Minibinder variants against a Pedobacter response regulator receiver domain

The starting design was a helical minibinder of 66 residues that laid its first and third helices against a response regulator receiver domain-containing protein from Pedobacter. All the structures and effects described here were computed, by predicting each complex and assessing its interface, and none was measured.

Target sequence: MTNIPIATEKRKLLIFEDEDSMQTILTEVLISDRFQVEFVSKEAIGETNSSEPELILLDHSTAPLSHAENLCEKIKSSFPTTPLIVLSAYPLNNFCNYANHMDLFIAKPFDLNHFLSSIESCLTKG

Starting design: SEKSRKLKERLKKVRDEVFSKAAKGDVSEDFAKEVLDLIKPEDATEREKKVLRAFARFLLTILKAQ

Co-folded model of the target and the binder:
């Protein structure tokens, strides 16, 4: 107990999500003492000055899917060592051309326990 | 606070039901509409109403992708 670590730094999650309803859902799913969540517009990818995220979520559930390749590349250019999870309502087969630019793909609908355990796994790099 | 904790627990129950049905493929327009009333409107806070609408929209997005 040597100190009173009242505030252990929460694990910082950077989420690229433009839809207010999905931001609301992700907040309800990820609300905890363990996570600090920052939502950023997908238009700001490549221009983001967010400090040191430990994990990045990209929600790309809209066409055209060719745009997703550029977004994943831009994210990896800005945050080359940070795990990238892609969320989408479209099947993974639609994202095969940029699979090398993401660490994990999670389809909607997702199992909540799988979603949370996937995030924890990426954060431990284990 | 006690009130904030109880509200979070009520929303967590709704969240768990929505995601359980979605995982089973048990998603329909009828259920998306039903979600709006899982907390009675006269009892729901404005934040709860916002969350319920977000869950309903989430379910509709899943239906469109199928």
């Amino acid at each position: 107990m040597t100190n009173i670590p009242i505030a252990t730094e929460k694990r910082k999650l950077l989420i690229f999500e433009d839809e207010d309803s999905m931001q609301t859902i992700l907040t309800e799913v990820l609300i905890s003492d363990r996570f600090q969540v920052e939502f950023v517009s997908k238009e700001a990818i490549g221009e983001t000055n967010s400090s040191e995220p430990e994990l990045i979520l990209l929600d790309h559930s809209t066409a055209p899917l060719s745009h997703a390749e550029n977004l994943c590349e831009k994210i990896k250019s800005s945050f080359p060592t940070t795990p990238l999870i892609v969320l989408s309502a479209y099947p993974l087969n639609n994202f095969c051309n940029y699979a090398n630019h993401m660490d994990l793909f999670i389809a909607k609908p997702f199992d909540l326990n799988h979603f949370l355990s996937s995030i924890e796994s990426c954060l431990t790099k284990g | 606070s006690e009130k904030s904790r109880k509200l979070k627990e009520r929303l967590k129950k709704v969240r768990d039901e929505v995601f359980s049905k979605a995982a089973k493929g048990d998603v329909s327009e009828d259920f998306a509409k039903e979600v709006l009333d899982l907390i009675k409107p006269e009892d729901a806070t404005e934040r709860e109403k916002k969350v319920l609408r977000a869950f309903a929209r989430f379910l509709l997005t899943i239906l469109k992708a199928q």

From the binder's first helix, Arg15 and Phe19 covered a hydrophobic patch formed by target Ile25, Val29, Phe110 and Leu112. The third helix ran along the target helix bearing Ser21, Thr24, Ile25 and Glu28, with binder Arg47 pairing with that glutamate at one end. At the other end, binder Phe58, Ile62 and Ala65 reached the target loops around Lys108, Pro109 and Ala89.

1. The first variant changed binder valine 51 to serine, in the third helix, where the valine rested against target Thr24 and Glu28. Predicted affinity decreased sharply from the starting design, and the binder could no longer be placed with confidence. Serine is smaller and polar, so it probably could not replace the valine's nonpolar packing between the helices.

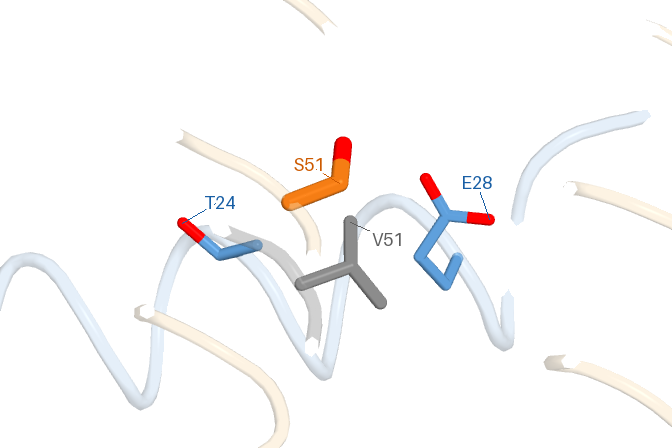
Valine 51 to serine, laid onto the earlier pose beside target Thr24 and Glu28, with the old side chain gray, the new one orange and target residues blue. Here and below, any dashes link polar atoms that lie close in one sampled model; the description keeps to bonds found in a majority of the models.

2. Three binder mutations came together: lysine 8 to methionine, arginine 47 to lysine and isoleucine 62 to tyrosine. Lys8 had no consistent partner, Arg47 formed the salt bridge to target Glu28, and Ile62 lay on target Pro109. There was a large drop in predicted affinity, with no reliable binding mode. A shorter reach at position 47 or a bulky ring at 62 could have been responsible, but the effects were not separable.

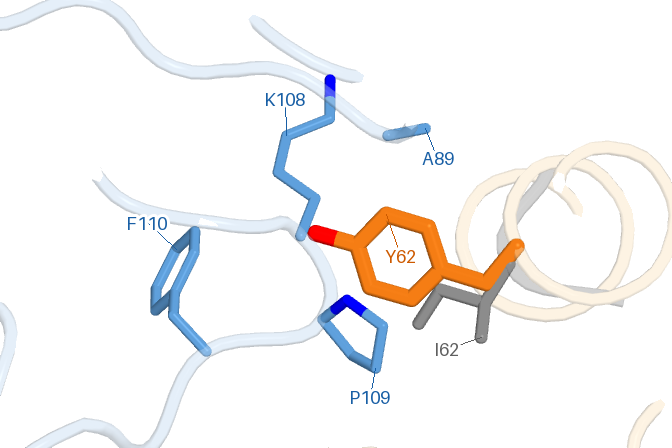
Isoleucine 62 to tyrosine, with target Ala89, Lys108, Pro109 and Phe110.

3. In the binder's first helix, arginine 15 went to phenylalanine. The arginine had stretched across target Val29 and Leu112. Predicted affinity fell steeply, and the docking became uncertain. Although those neighbours are hydrophobic, a rigid ring may fit them less well than a flexible chain that can turn its charged tip toward water.

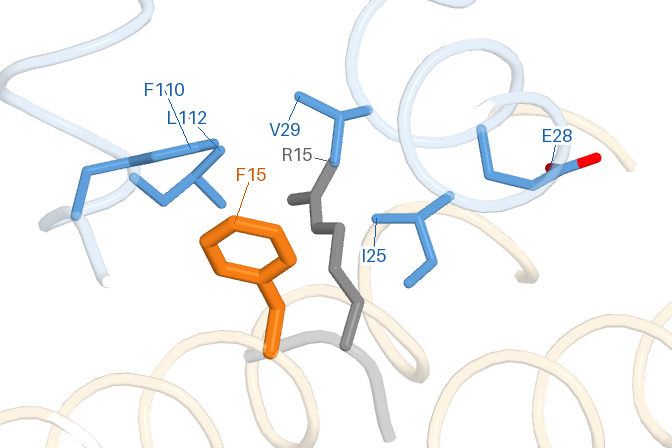
Arginine 15 to phenylalanine, among target Ile25, Glu28, Val29, Phe110 and Leu112.

4. This variant took binder arginine 15 to lysine, arginine 47 to leucine and isoleucine 62 to threonine. On the target, the first had touched Val29 and Leu112, the second Glu28 and the third Pro109. Predicted affinity was far below that of the start, and no dependable pose emerged. Leucine cannot form a salt bridge and threonine offers less nonpolar surface, so the loss need not have come from the lysine.

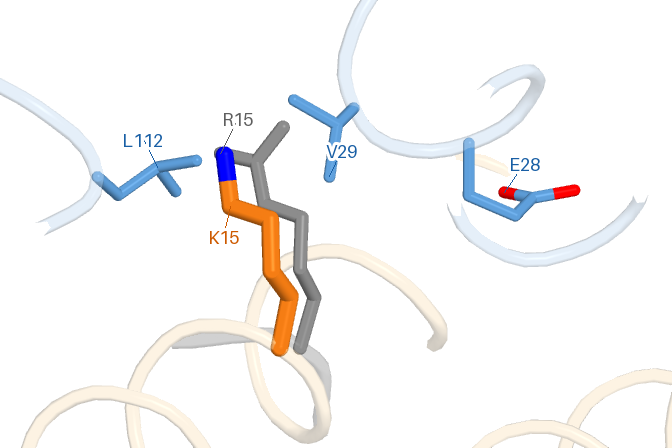
Arginine 15 to lysine, superimposed on the earlier pose with target Glu28, Val29 and Leu112.

5. Binder leucine 11 to asparagine was combined with arginine 15 to tyrosine and lysine 50 to serine. Leu11 and Lys50 only grazed target Glu28 and Thr24, respectively, while Arg15 lay over target Val29 and Leu112. The combination greatly decreased predicted affinity and left the complex poorly defined. The ring at position 15 is a plausible cause, given the phenylalanine result, though the other mutations may have contributed.

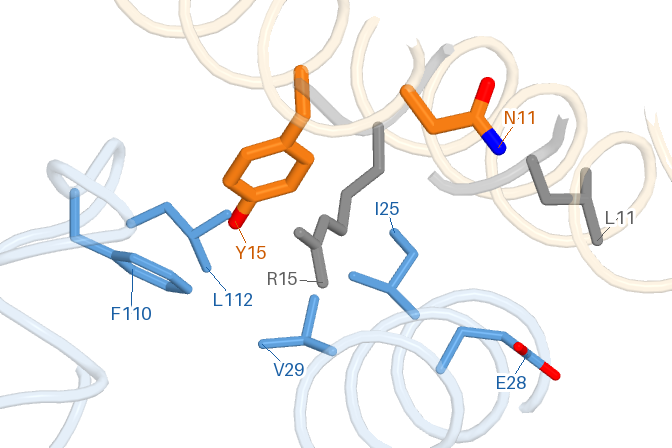
Arginine 15 to tyrosine and leucine 11 to asparagine, with target Ile25, Glu28, Val29, Phe110 and Leu112.

6. Binder phenylalanine 58 was changed to tyrosine, at a third-helix site surrounded by target Met22, Ile25 and Lys108. Predicted affinity increased greatly, making this the best design so far, and Tyr58 was carried forward. The ring now met target Ile25, Lys108 and Pro109, and the residue hydrogen-bonded to the backbone of target Phe110. Elsewhere, binder Arg15 gained a hydrogen bond to the backbone of target Glu28, binder Ala23 met target Asp111, and binder Ala22 left target Pro109. Tyrosine probably suited the site by keeping the aromatic packing while presenting a polar tip to the loop.

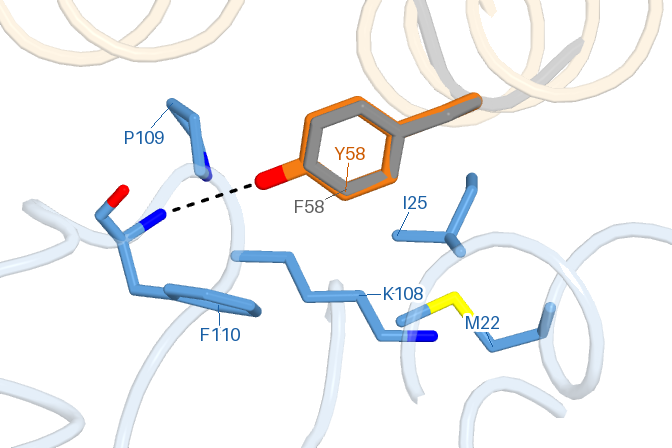
Phenylalanine 58 to tyrosine, with target Met22, Ile25, Lys108, Pro109 and Phe110.

7. On the Tyr58 design, binder leucine 11 became lysine. This first-helix leucine made only glancing contact with target Glu28. Predicted affinity dropped far below the best design so far, and the binder's position was unresolved. So slight a contact does not explain the loss, though the leucine may have helped hold the binder's own helices together.

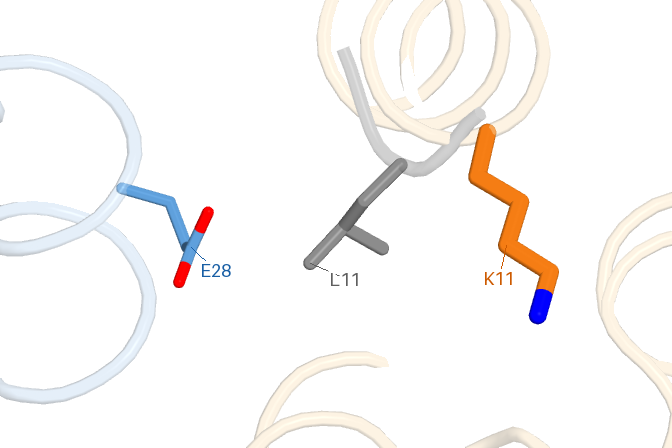
Leucine 11 to lysine, overlaid on the earlier pose near target Glu28.

8. The next mutation was binder phenylalanine 19 to glutamine. The ring had nestled among target Ile25, Val29, Phe110 and Leu112. A large decrease in predicted affinity followed, without a trustworthy pose. A polar amide is costly to bury among such side chains, and it probably left much of the patch unfilled.

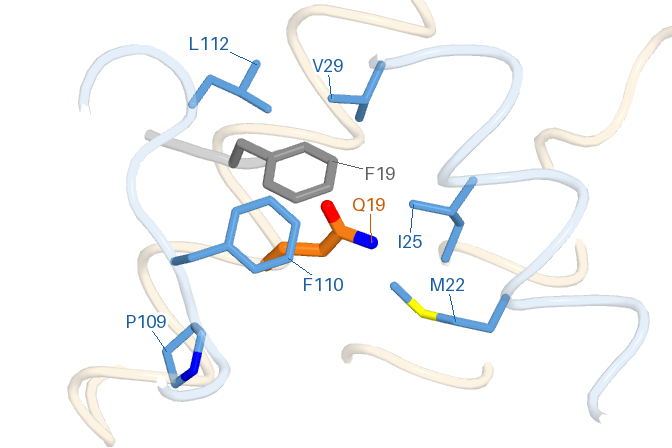
Phenylalanine 19 to glutamine, laid onto the earlier pose with target Met22, Ile25, Val29, Pro109, Phe110 and Leu112.

9. Binder alanine 54 went to valine, where the third helix passed close to target Ser21, Thr24 and Ile25. Predicted affinity decreased markedly. The valine kept the same partners, but binder Phe55 shifted from target Ile25 to Glu28, binder Arg57 lost target Ser21, and binder Tyr58 lost target Lys108. The branched side chain seems to have acted as a wedge in a space suited to a methyl group.

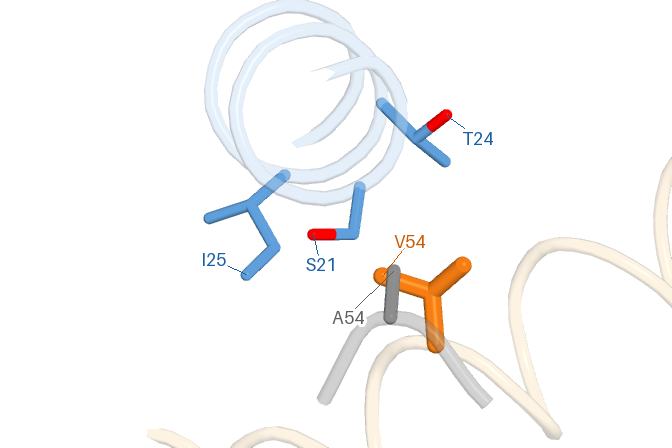
Alanine 54 to valine, facing target Ser21, Thr24 and Ile25.

10. Here the binder carried aspartate 16 to leucine, arginine 47 to asparagine and isoleucine 62 to alanine. Asp16 had brushed target Leu112, Arg47 had paired with target Glu28, and Ile62 had leaned on target Lys108 and Pro109. The result was a much lower predicted affinity. Leu16 remained peripheral, Asn47 found no steady partner, and Ala62 kept only target Pro109. Binder Arg15, Arg57 and Tyr58 also lost target Leu112, Ser21 and Lys108, respectively. The missing salt bridge and thinner packing may together have loosened the interface.

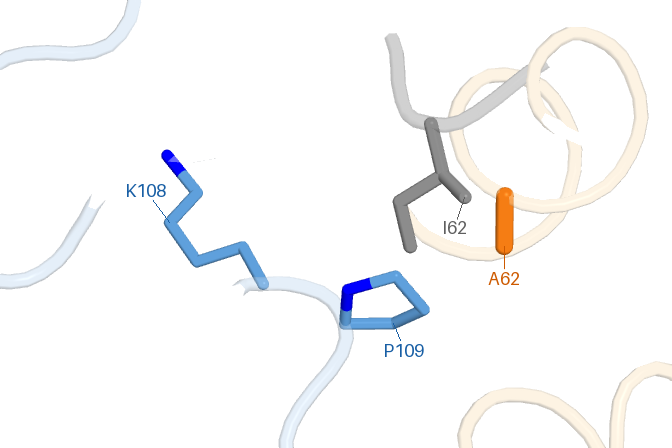
Isoleucine 62 to alanine, beside target Lys108 and Pro109.

11. Binder leucine 11 to phenylalanine came with phenylalanine 19 to isoleucine and alanine 65 to isoleucine. Leu11 had skimmed target Glu28, Phe19 had filled the hydrophobic patch, and Ala65 had touched target Ala89. Predicted affinity fell heavily, and no convincing placement was found. All the replacements were nonpolar, which suggests that shape mattered, although no single one can be blamed.

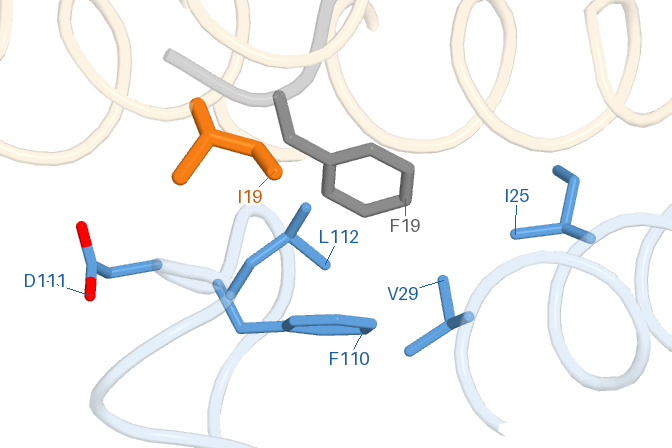
Phenylalanine 19 to isoleucine, set on the earlier pose with target Ile25, Val29, Phe110, Asp111 and Leu112.

12. This variant changed binder lysine 6 to isoleucine, lysine 33 to glutamate and tyrosine 58 to phenylalanine. The lysines, in the first and second helices, had no lasting target contacts, whereas Tyr58 engaged target Ile25, Lys108, Pro109 and the Phe110 backbone. Predicted affinity decreased greatly, and the pose was uncertain. Removing the hydroxyl presumably gave back the earlier gain, but the starting design had docked with Phe58, so the lysine mutations may also have mattered.

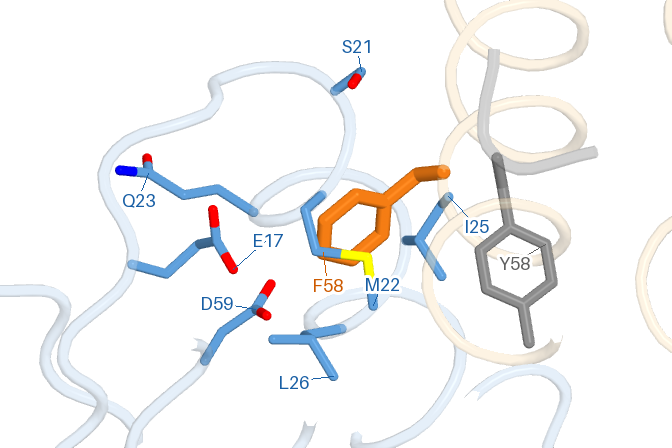
Tyrosine 58 to phenylalanine, laid onto the earlier pose with target residues including Ser21, Met22 and Ile25.

13. Binder alanine 23, which sat against target Asp111 from the first helix, was changed to lysine. Predicted affinity suffered a large decrease, and the binder had no well-defined seat. No salt bridge to the aspartate could therefore be established. Perhaps the long side chain was hard to accommodate so near the loop.

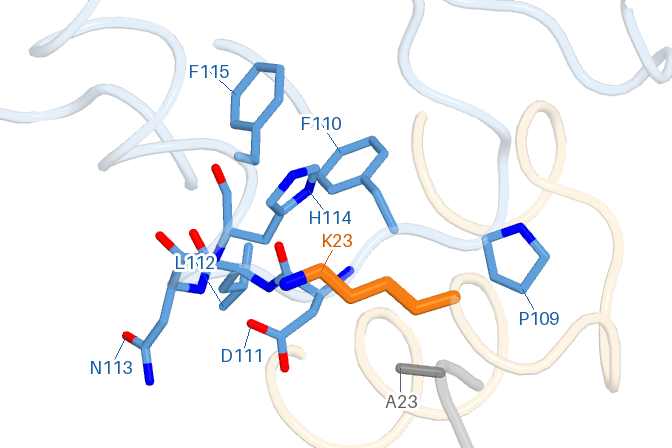
Alanine 23 to lysine, superimposed on the earlier pose along target Pro109 to Phe115.

14. Binder alanine 23 to aspartate, arginine 47 to asparagine and tyrosine 58 to asparagine were made together. On the target, the alanine had met Asp111, the arginine Glu28, and the tyrosine Ile25 and the loop from Lys108 to Phe110. Predicted affinity was far lower, with no credible docking. Likely contributors were an acid placed beside an acid, the removal of a charge pair and the loss of the ring.

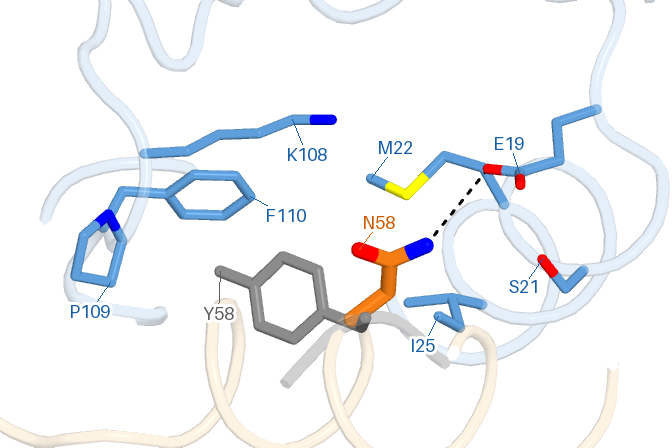
Tyrosine 58 to asparagine, with target residues including Met22, Ile25, Lys108, Pro109 and Phe110.

15. The binder next received leucine 7 to serine, arginine 57 to lysine and threonine 61 to aspartate. Of the old residues, only Arg57 consistently touched the target, at Ser21. Predicted affinity increased, and all three mutations joined Tyr58 in the best design so far. Lys57 kept target Ser21 and added a salt bridge to target Glu19, while Ser7 and Asp61 made no steady contact. The new charge pair is the likeliest explanation, though it was not tested alone. Binder Tyr58 lost target Pro109 and its hydrogen bond to Phe110, so that bond was apparently dispensable here.

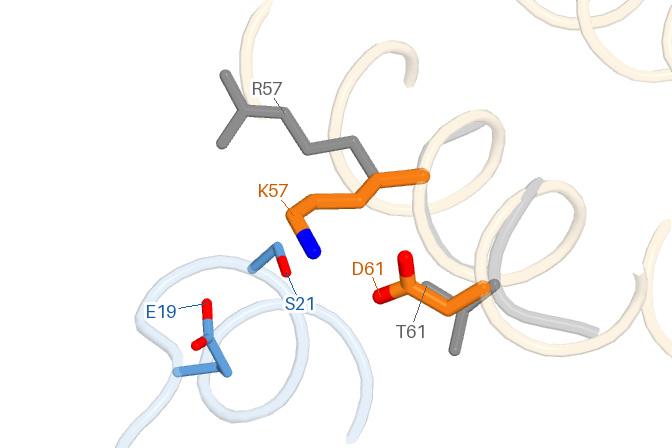
Arginine 57 to lysine and threonine 61 to aspartate, with target Glu19 and Ser21.

16. On that background, binder alanine 23 went to methionine. The alanine still lay against target Asp111. Predicted affinity decreased. Methionine spread over target Pro109, Phe110 and Asp111, but binder Arg15 lost its hydrogen bond to the target Glu28 backbone and binder Ile62 lost target Lys108. Extra bulk here may have disturbed the fit elsewhere, which would also agree with the lysine result.

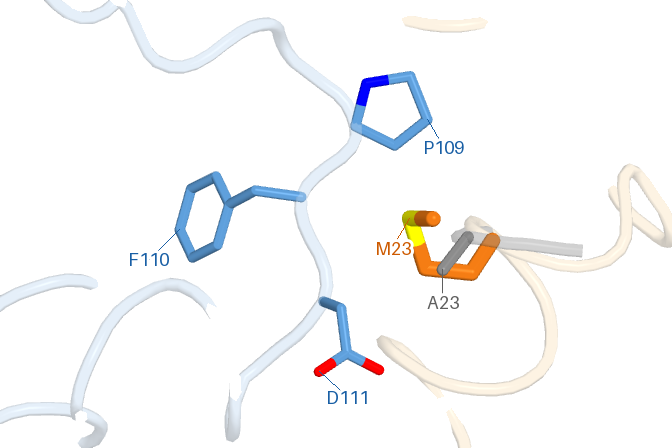
Alanine 23 to methionine, against target Pro109, Phe110 and Asp111.

17. Binder tyrosine 58 was changed to leucine. In the best design so far, its ring contacted target Met22, Ile25 and Lys108. The mutation lowered predicted affinity. Leucine retained only target Ile25, while binder Ala23 and Ile62 parted from target Asp111 and Lys108, respectively. It was probably too short to span the gap between the target's helix and loop.

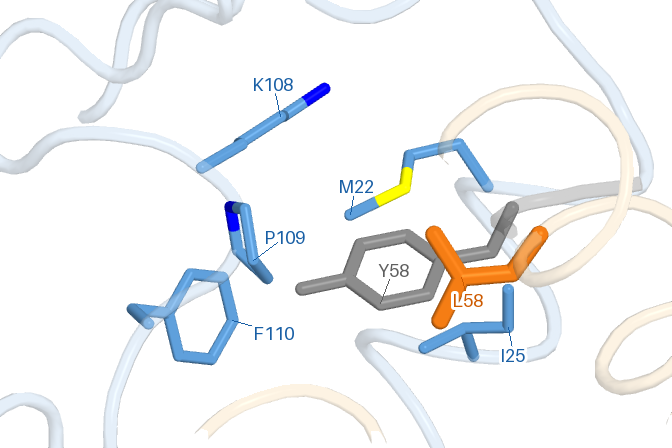
Tyrosine 58 to leucine, with target Met22, Ile25, Lys108, Pro109 and Phe110.

The best design overall was variant 15, carrying leucine 7 to serine, arginine 57 to lysine, phenylalanine 58 to tyrosine and threonine 61 to aspartate. Its predicted affinity was far above that of the start. Its confidently modelled interface also included a salt bridge from binder Lys50 to target Asp20, with binder Ala22 against target Pro109 and binder Ala65 against target Ala89 and Tyr90.

Final design: SEKSRKSKERLKKVRDEVFSKAAKGDVSEDFAKEVLDLIKPEDATEREKKVLRAFAKYLLDILKAQ

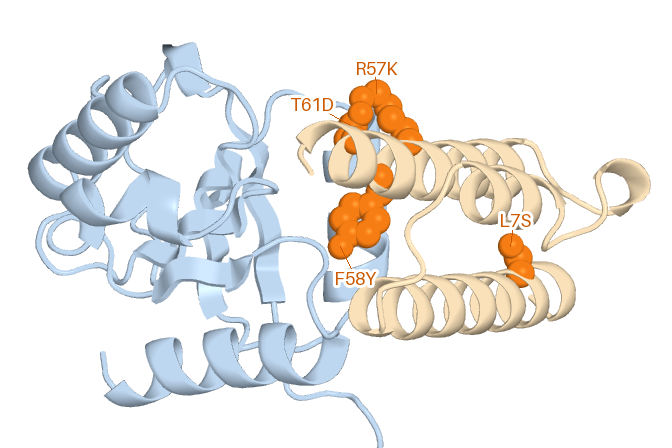
The final complex, with the target pale blue, the binder pale orange and side chains that differ from the start as orange spheres.

For this target, the predictions favored a closely fitted nonpolar centre around target Ile25. Binder Phe19 covered the hydrophobic patch, Val51 lay against the target helix, and position 58 bridged helix and loop, where tyrosine did better than phenylalanine or leucine. Alanine was preferred at binder positions 23 and 54. Around the centre, the favored design kept a flexible Arg15 and set binder Arg47, Lys50 and Lys57 against target Glu28, Asp20 and Glu19, although none of those salt bridges was tested in isolation. The predictions argued against added bulk at binder positions 23 and 54, a ring at 15, and polar replacements for Leu11, Phe19 or Val51.